# A nanobody against a Chitinophaga phage tail assembly chaperone

A tyrosine on a loop stood out in an otherwise largely helical site on the target, a Chitinophaga phage tail assembly chaperone protein (E, or 41 or 14). The binder was a 119-residue nanobody. All structures and binding outcomes here were computed, and none was measured in an assay.

Target sequence: MNEGTNEKKMPLRSVSVRIGNNDYTINYPNTGQLIDIDVLKAQFSGGNYEKLKYSYDAGFLRSAVTIDAVATLNVLLPQLREDLTVKSLFALDRDKMEMVLQAYISTVVPWFEEWDKLLAVPNDKQP

Starting nanobody: QVQLQESGGGLVQPGGSLRLSCAASGFELDFVILSWVRQAPGEGREWVSSIYTPGNPTYYADSVKGRFTIARDNVKNTLYLLMDSLKSDDTAVYYCARRPLLAREPDSWGQGTQVTVSS

Structure prediction before any mutation:
Amino acid sequence: MNEGTNEKKMPLRSVSVRIGNNDYTINYPNTGQLIDIDVLKAQFSGGNYEKLKYSYDAGFLRSAVTIDAVATLNVLLPQLREDLTVKSLFALDRDKMEMVLQAYISTVVPWFEEWDKLLAVPNDKQP
Amino acid sequence: QVQLQESGGGLVQPGGSLRLSCAASGFELDFVILSWVRQAPGEGREWVSSIYTPGNPTYYADSVKGRFTIARDNVKNTLYLLMDSLKSDDTAVYYCARRPLLAREPDSWGQGTQVTVSS
């Protein structure tokens, strides 16, 4: 059905994510927000983020994804902590954190990947 | 030790169906992206479909959308590709791949299974 098309679709500049009983609108981060997220990832992981991110261990991978989600949501959705009645998203019980992670992985992660594909032109990957 | 093993390939006529399986060992199917990628003779690898874990959102290349379905079974630790309405252009070696959810590139690949669609 998509015969002959080579067009790129622009990712949405905002996305709606449902967490618990609330729908949230998240805007794609600006440069300052991207830097803030990266700094938080480094802080939350004690500098070990890259090691966790590339692990074969599911627990370490869960830790990396949890750090990514909390760093991102702290910057892009700061009101979430109040809505979930915690001072830190890391204080959520495991079942509530799983709910947050499922929403994050289902919506935010693929959305960021669309933006990464649009903005990235790696030299070793050029057709 | 992560290992991926594809199976289910074969010879099929145009319009036919196949189910590919990818048995995973050495890791659980959570917090990764599992993908099917194919390579036709003399061509580069072409991404076919991905499933994100957990939450299970699925994505398809335009060339297979509506005809192929990706699925996983956590109990059997297996990824599937259900292929319907097969065309000669679908002839390729099909690989499954694992990418840690936040990594840029896959870190594990299977050895591949041949799918041949011949009129």

Numbering runs sequentially along each chain, not by an antibody scheme, and residues are the binder's unless marked as the target's.

At the start, V2, R98 and D107 surrounded that tyrosine, target Y56. F31, L101 and L102 covered a mostly nonpolar patch around target V65. CDR2 lay along target Q102 to E113, and R99 formed a salt bridge with that glutamate.

## Step 1: P57H

What P57H did was sharply reduce predicted binding. P57 in CDR2 had rested against target S106, and the variant could not be placed reliably. The larger, polar histidine ring may have fitted poorly so close to the helix. The starting design remained the incumbent, meaning the best so far.

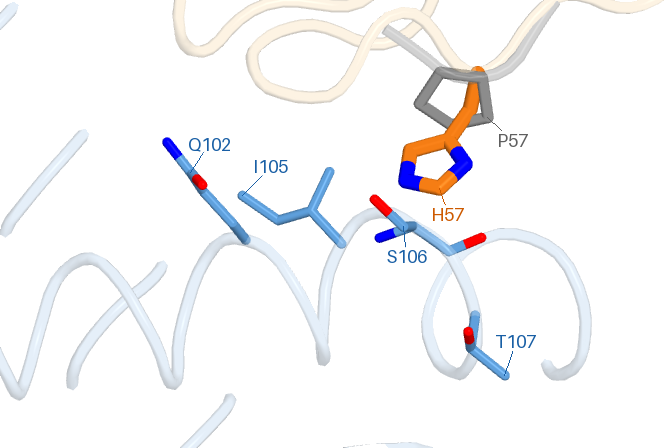
P57H laid onto the earlier pose near target Q102, I105, S106 and T107, with the old side chain gray, the new one orange and target residues blue. Throughout, dashed lines are the polar contacts of just the one model drawn; the text counts only contacts that most of the models share.

## Step 2: P100N

With P100N, predicted binding held. The CDR3 proline had grazed target K53 and L61, whereas asparagine leaned on that leucine and hydrogen-bonded to the lysine's backbone. The L102 backbone also gained a bond to target K53. However, Y52 and R98 lost their hydrogen bonds and A103 left target Y54, so gains and losses may have cancelled. The incumbent stayed.

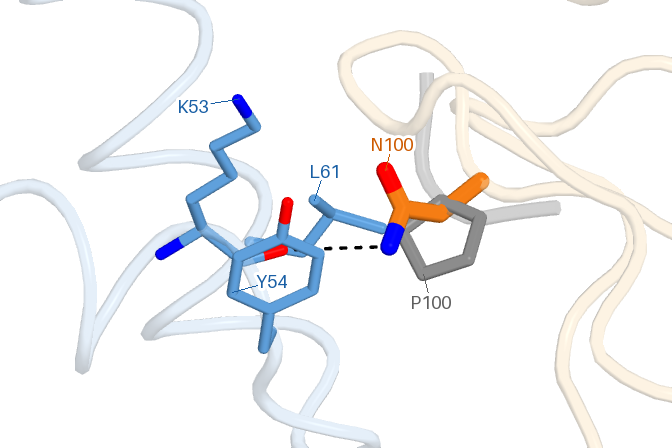
P100N beside target K53, Y54 and L61.

## Step 3: G55A

G55A was predicted to be a large improvement. Glycine in CDR2 had scarcely reached target S106, while alanine settled against target Q102, I105 and S106. Its methyl group probably filled a small gap along the helix. The D107 backbone gained a hydrogen bond to target Y56, although F31, Y52 and P54 each gave up some packing. G55A was carried forward.

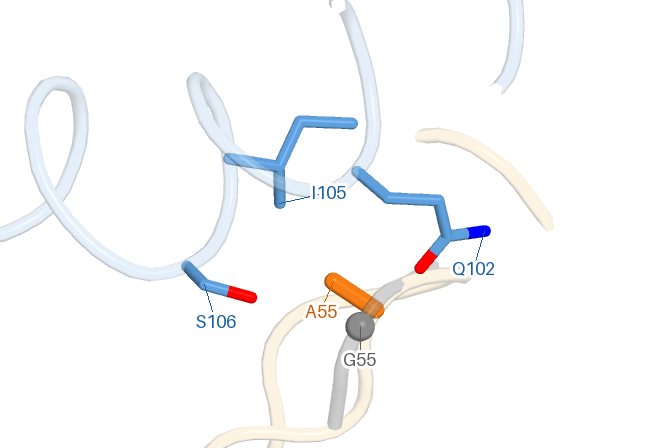
G55A beside target Q102, I105 and S106.

## Step 4: D30E and F31Q

The modelled affinity of the D30E and F31Q variant came out far behind the incumbent's. In CDR1, D30 had only brushed target A58 and L61, but F31 had nestled among target L61, R62, V65 and I105. No dependable pose emerged. Replacing an aromatic ring with a polar amide on that patch seemed the likelier cause, though neither mutation was tested alone. Both were dropped.

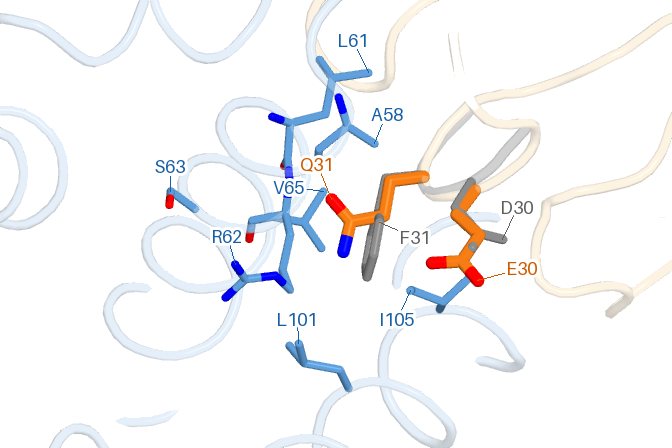
D30E and F31Q laid onto the earlier pose near target A58, L61, R62, V65 and I105.

## Step 5: P57V

The binder with P57V was a predicted hit comparable to the incumbent. Valine, compact and nonpolar like proline, kept the contact with target S106. A55 lost its packing against target Q102, and D107 its backbone hydrogen bond to target Y56, at no evident cost. The incumbent was unchanged.

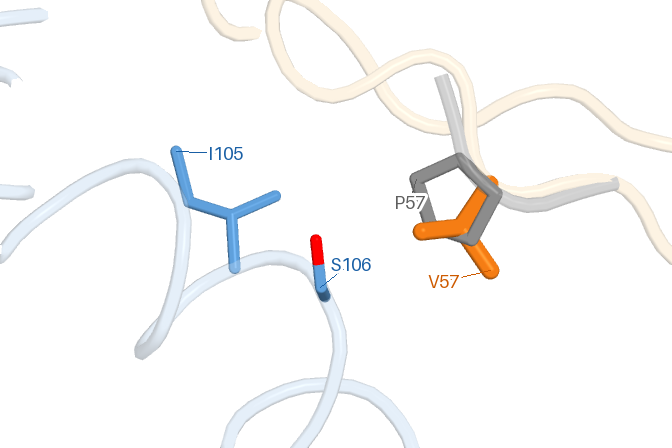
P57V beside target I105 and S106.

## Step 6: P106Y

What P106Y did was boost predicted binding. The CDR3 proline had made no lasting contact, and tyrosine just reached target E3, near the N-terminus. Y59 picked up target N2, while L101 lost target V109. These marginal changes did not clearly explain the gain. P106Y joined G55A in the incumbent.

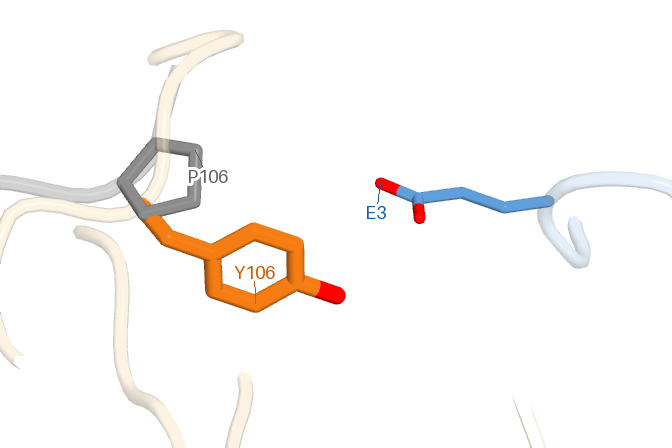
P106Y near target E3.

## Step 7: P57V

When P57V was tried on the new incumbent, predicted binding held. Valine again took over proline's contact with target S106. L101 regained target V109, while A55, Y59 and L102 parted from target Q102, N2 and Y49, respectively. The exchange brought no net benefit, and the incumbent stood.

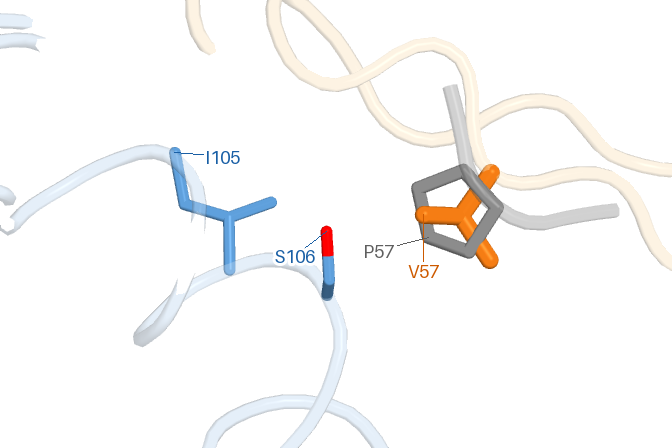
P57V with target I105 and S106.

## Step 8: E105R

E105R was likely a wash for predicted binding. Neither glutamate nor arginine at this CDR3 position engaged the target steadily, which probably explained why a charge reversal mattered so little. Only the contact between Y59 and target N2 was lost. The mutation was not kept.

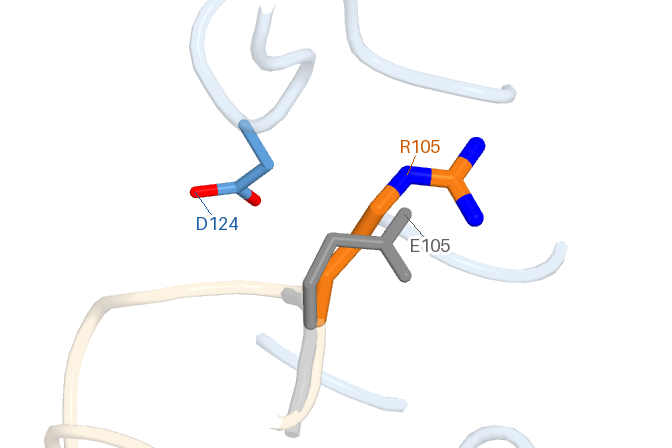
E105R with target D124.

## Step 9: I33V

The computed affinity of the I33V variant came out ahead of the incumbent's. Isoleucine in CDR1 had skimmed target E113, and the shorter valine had no persistent contact. L102 exchanged target Y49 for target V109, and Y59 lost target N2. Trimming the side chain may have let CDR3 settle differently, but the contacts gave no direct explanation. I33V was carried forward.

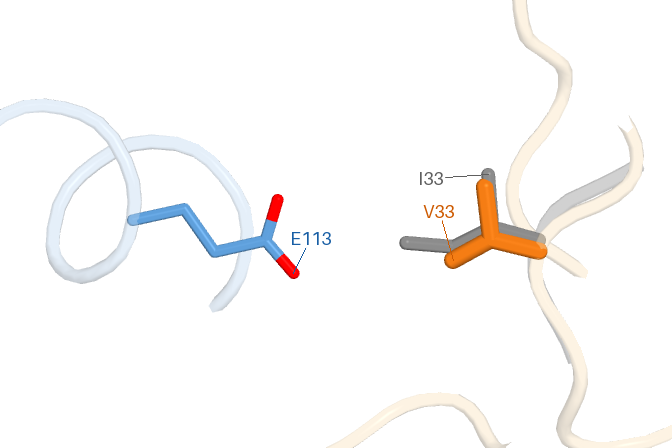
I33V near target E113.

## Step 10: Y52I

The binder with Y52I was predicted to be a far weaker hit than the incumbent. Y52 in CDR2 had lain across target V109, P110 and E113 and hydrogen-bonded to the glutamate. Isoleucine offered neither a flat ring nor a hydroxyl, and losing either could explain why the variant had no trustworthy placement. Tyrosine was retained.

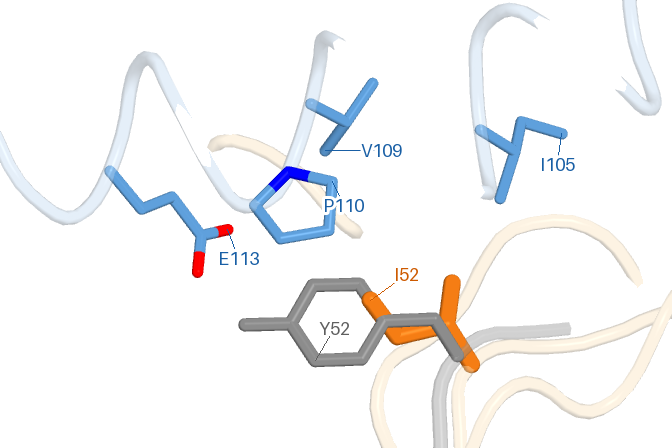
Y52I laid onto the earlier pose near target I105, V109, P110 and E113.

## Step 11: E105R

What E105R did, now alongside I33V, was leave predicted binding as it was. Neither side chain held on to the target, and no contacts changed elsewhere. The position appeared to lie outside the working interface, and the incumbent kept its glutamate.

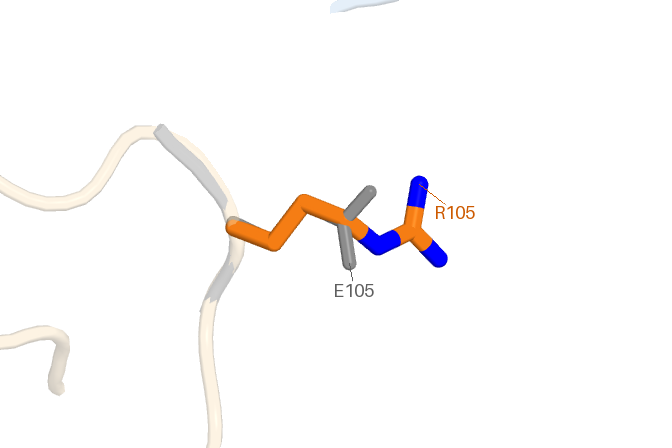
E105R, with no target residue close enough to be drawn.

## Step 12: P100A

With P100A, modelled binding stayed about level. Proline by now sat against target L61, whereas alanine made only glancing contact with target K53 and L61. E28 in CDR1 gained a contact with target A58, perhaps making up the difference. The proline ring seemed dispensable, but the incumbent was not displaced.

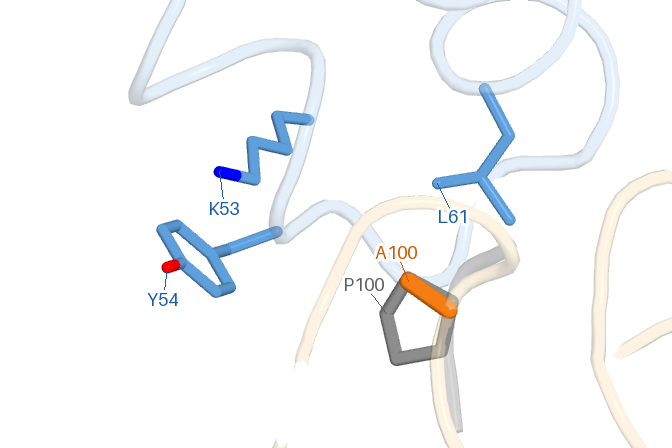
P100A beside target K53, Y54 and L61.

## Step 13: T53R and L102D

T53R with L102D was predicted to be a severe setback. T53 in CDR2 had hardly met target I105, while L102 in CDR3 had been tucked among target K53, V65, D68 and V109. The variant's position on the target was unresolved. Aspartate would have put a negative charge beside the target's valines and acidic D68, but a bulky arginine could also have crowded the helix. The effects could not be separated, and neither mutation was kept.

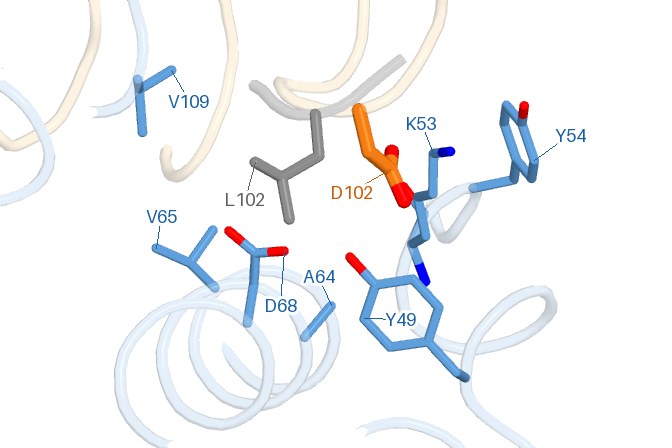
L102D laid onto the earlier pose near target K53, V65, D68 and V109.

## Step 14: N56D and P57V

The predicted affinity of the N56D and P57V variant came out ahead of the incumbent's. Position 56 in CDR2 had no stable contact before or after, and valine preserved proline's contact with target S106. E28 gained target A58, and D107 hydrogen-bonded to target Y56, while Y52 lost packing against target P110 and A55 against target Q102.

P57V alone had been neutral in earlier backgrounds, which hinted at a role for N56D or the combination, but N56D was never isolated. Both mutations entered the incumbent.

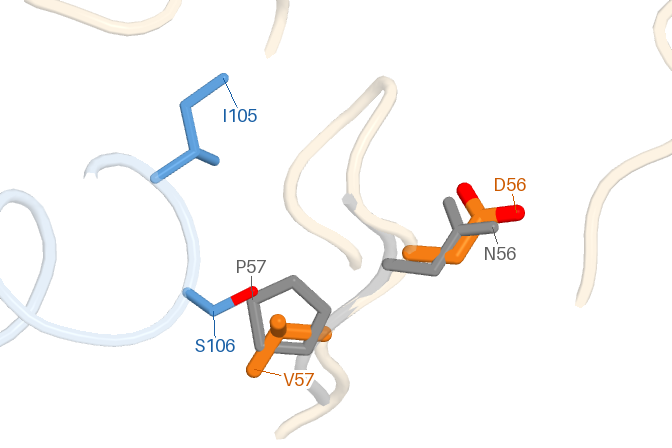
N56D and P57V near target I105 and S106.

## Step 15: A55L

The binder with A55L was modelled as a much weaker hit. Alanine had fitted against target I105, with its backbone hydrogen-bonded to target Q102. Leucine met target S106 instead, and the nanobody shifted. V57 lost target S106 and D107 its hydrogen bond to target Y56, and new contacts from F27, P100 and L101 did not compensate. The space apparently suited a methyl group but not a leucine, so alanine stayed.

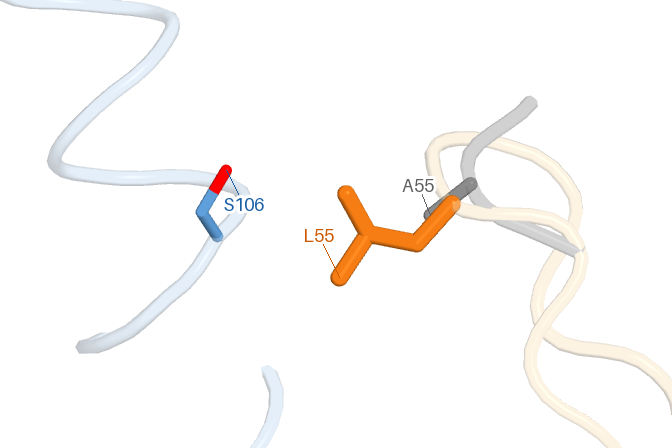
A55L near target S106, with the old binder laid onto the new pose.

## Step 16: L102W

What L102W did was reduce expected binding. Leucine's packing among target K53, V65, D68 and V109 gave way to a hydrogen bond from the W102 backbone to target E113. As the binder moved, F27, Y52 and A55 gained packing, but A55 and D107 lost hydrogen bonds and P100 left target L61. The indole was probably too large for leucine's place, and the mutation was dropped.

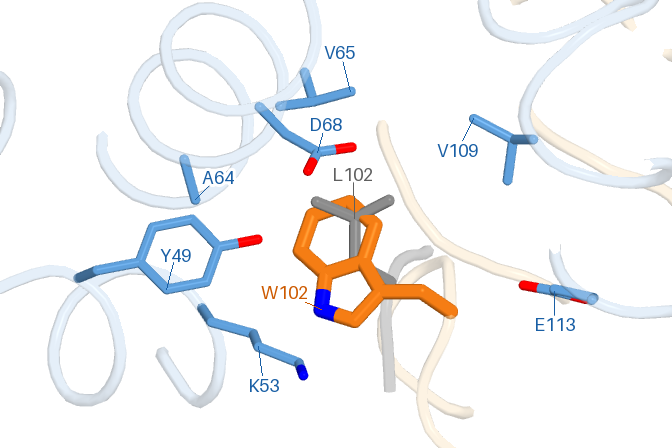
L102W with target K53, V65, D68, V109 and E113.

## Step 17: L102F

With L102F, predicted binding worsened. Phenylalanine kept target D68 and V109, added target F112 and E113, and hydrogen-bonded through its backbone to target K53 and E113. Yet it lost leucine's packing against target K53 and V65. The pose moved again, costing A55 its hydrogen bond to target Q102 and P100 its contact with target L61. Both aromatic replacements had lost target V65, suggesting that fit mattered more here than added surface. Leucine was retained.

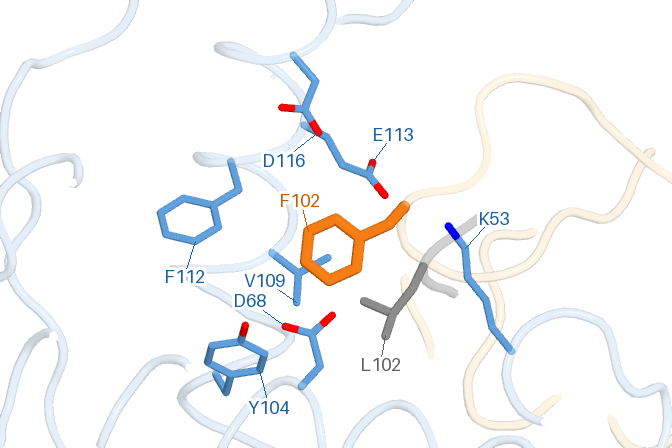
L102F with target K53, D68, V109, F112 and E113.

## The best design

The incumbent from step 14 was best overall, carrying I33V, G55A, N56D, P57V and P106Y. Its predicted binding was far better than that of the start, and its interface was modelled with confidence.

Final nanobody: QVQLQESGGGLVQPGGSLRLSCAASGFELDFVVLSWVRQAPGEGREWVSSIYTPADVTYYADSVKGRFTIARDNVKNTLYLLMDSLKSDDTAVYYCARRPLLAREYDSWGQGTQVTVSS

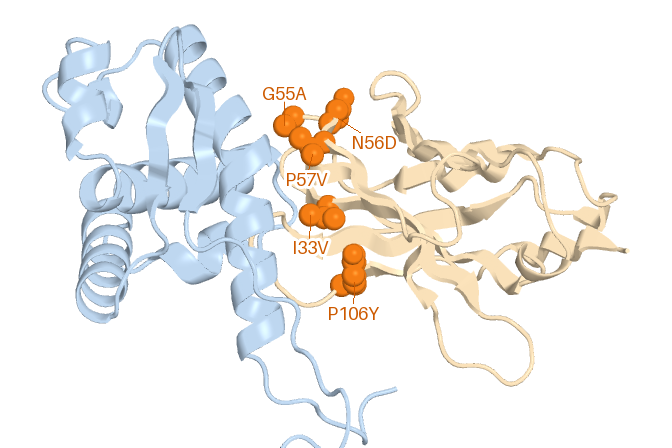
The whole final complex, with the target pale blue, the binder pale orange and side chains that differ from the start as orange spheres.

## What this target wanted from a binder

The predictions favored nonpolar cover for target L61, V65, I105 and V109, supplied by F31, L101 and L102. Leucine suited position 102 better than either larger aromatic. Variants that put a polar or charged residue at 31 or 102 fared very poorly, though each carried a second mutation.

Along the target helix from Q102 to E113, the predictions favored tyrosine over isoleucine at 52, alanine over glycine or leucine at 55, and compact proline or valine over histidine at 57. The best model also retained the salt bridge from R99 to target E113 and the cluster of V2, R98 and D107 around target Y56, although no mutation tested those binder residues.

Positions 100 and 105 tolerated the changes tried. V33, Y106 and the pairing of D56 with V57 improved predicted binding with little new direct contact, so their benefit might not transfer to another binder. The changes the predictions most clearly disfavored were excess bulk at 55, 57 or 102 and the loss of tyrosine at 52.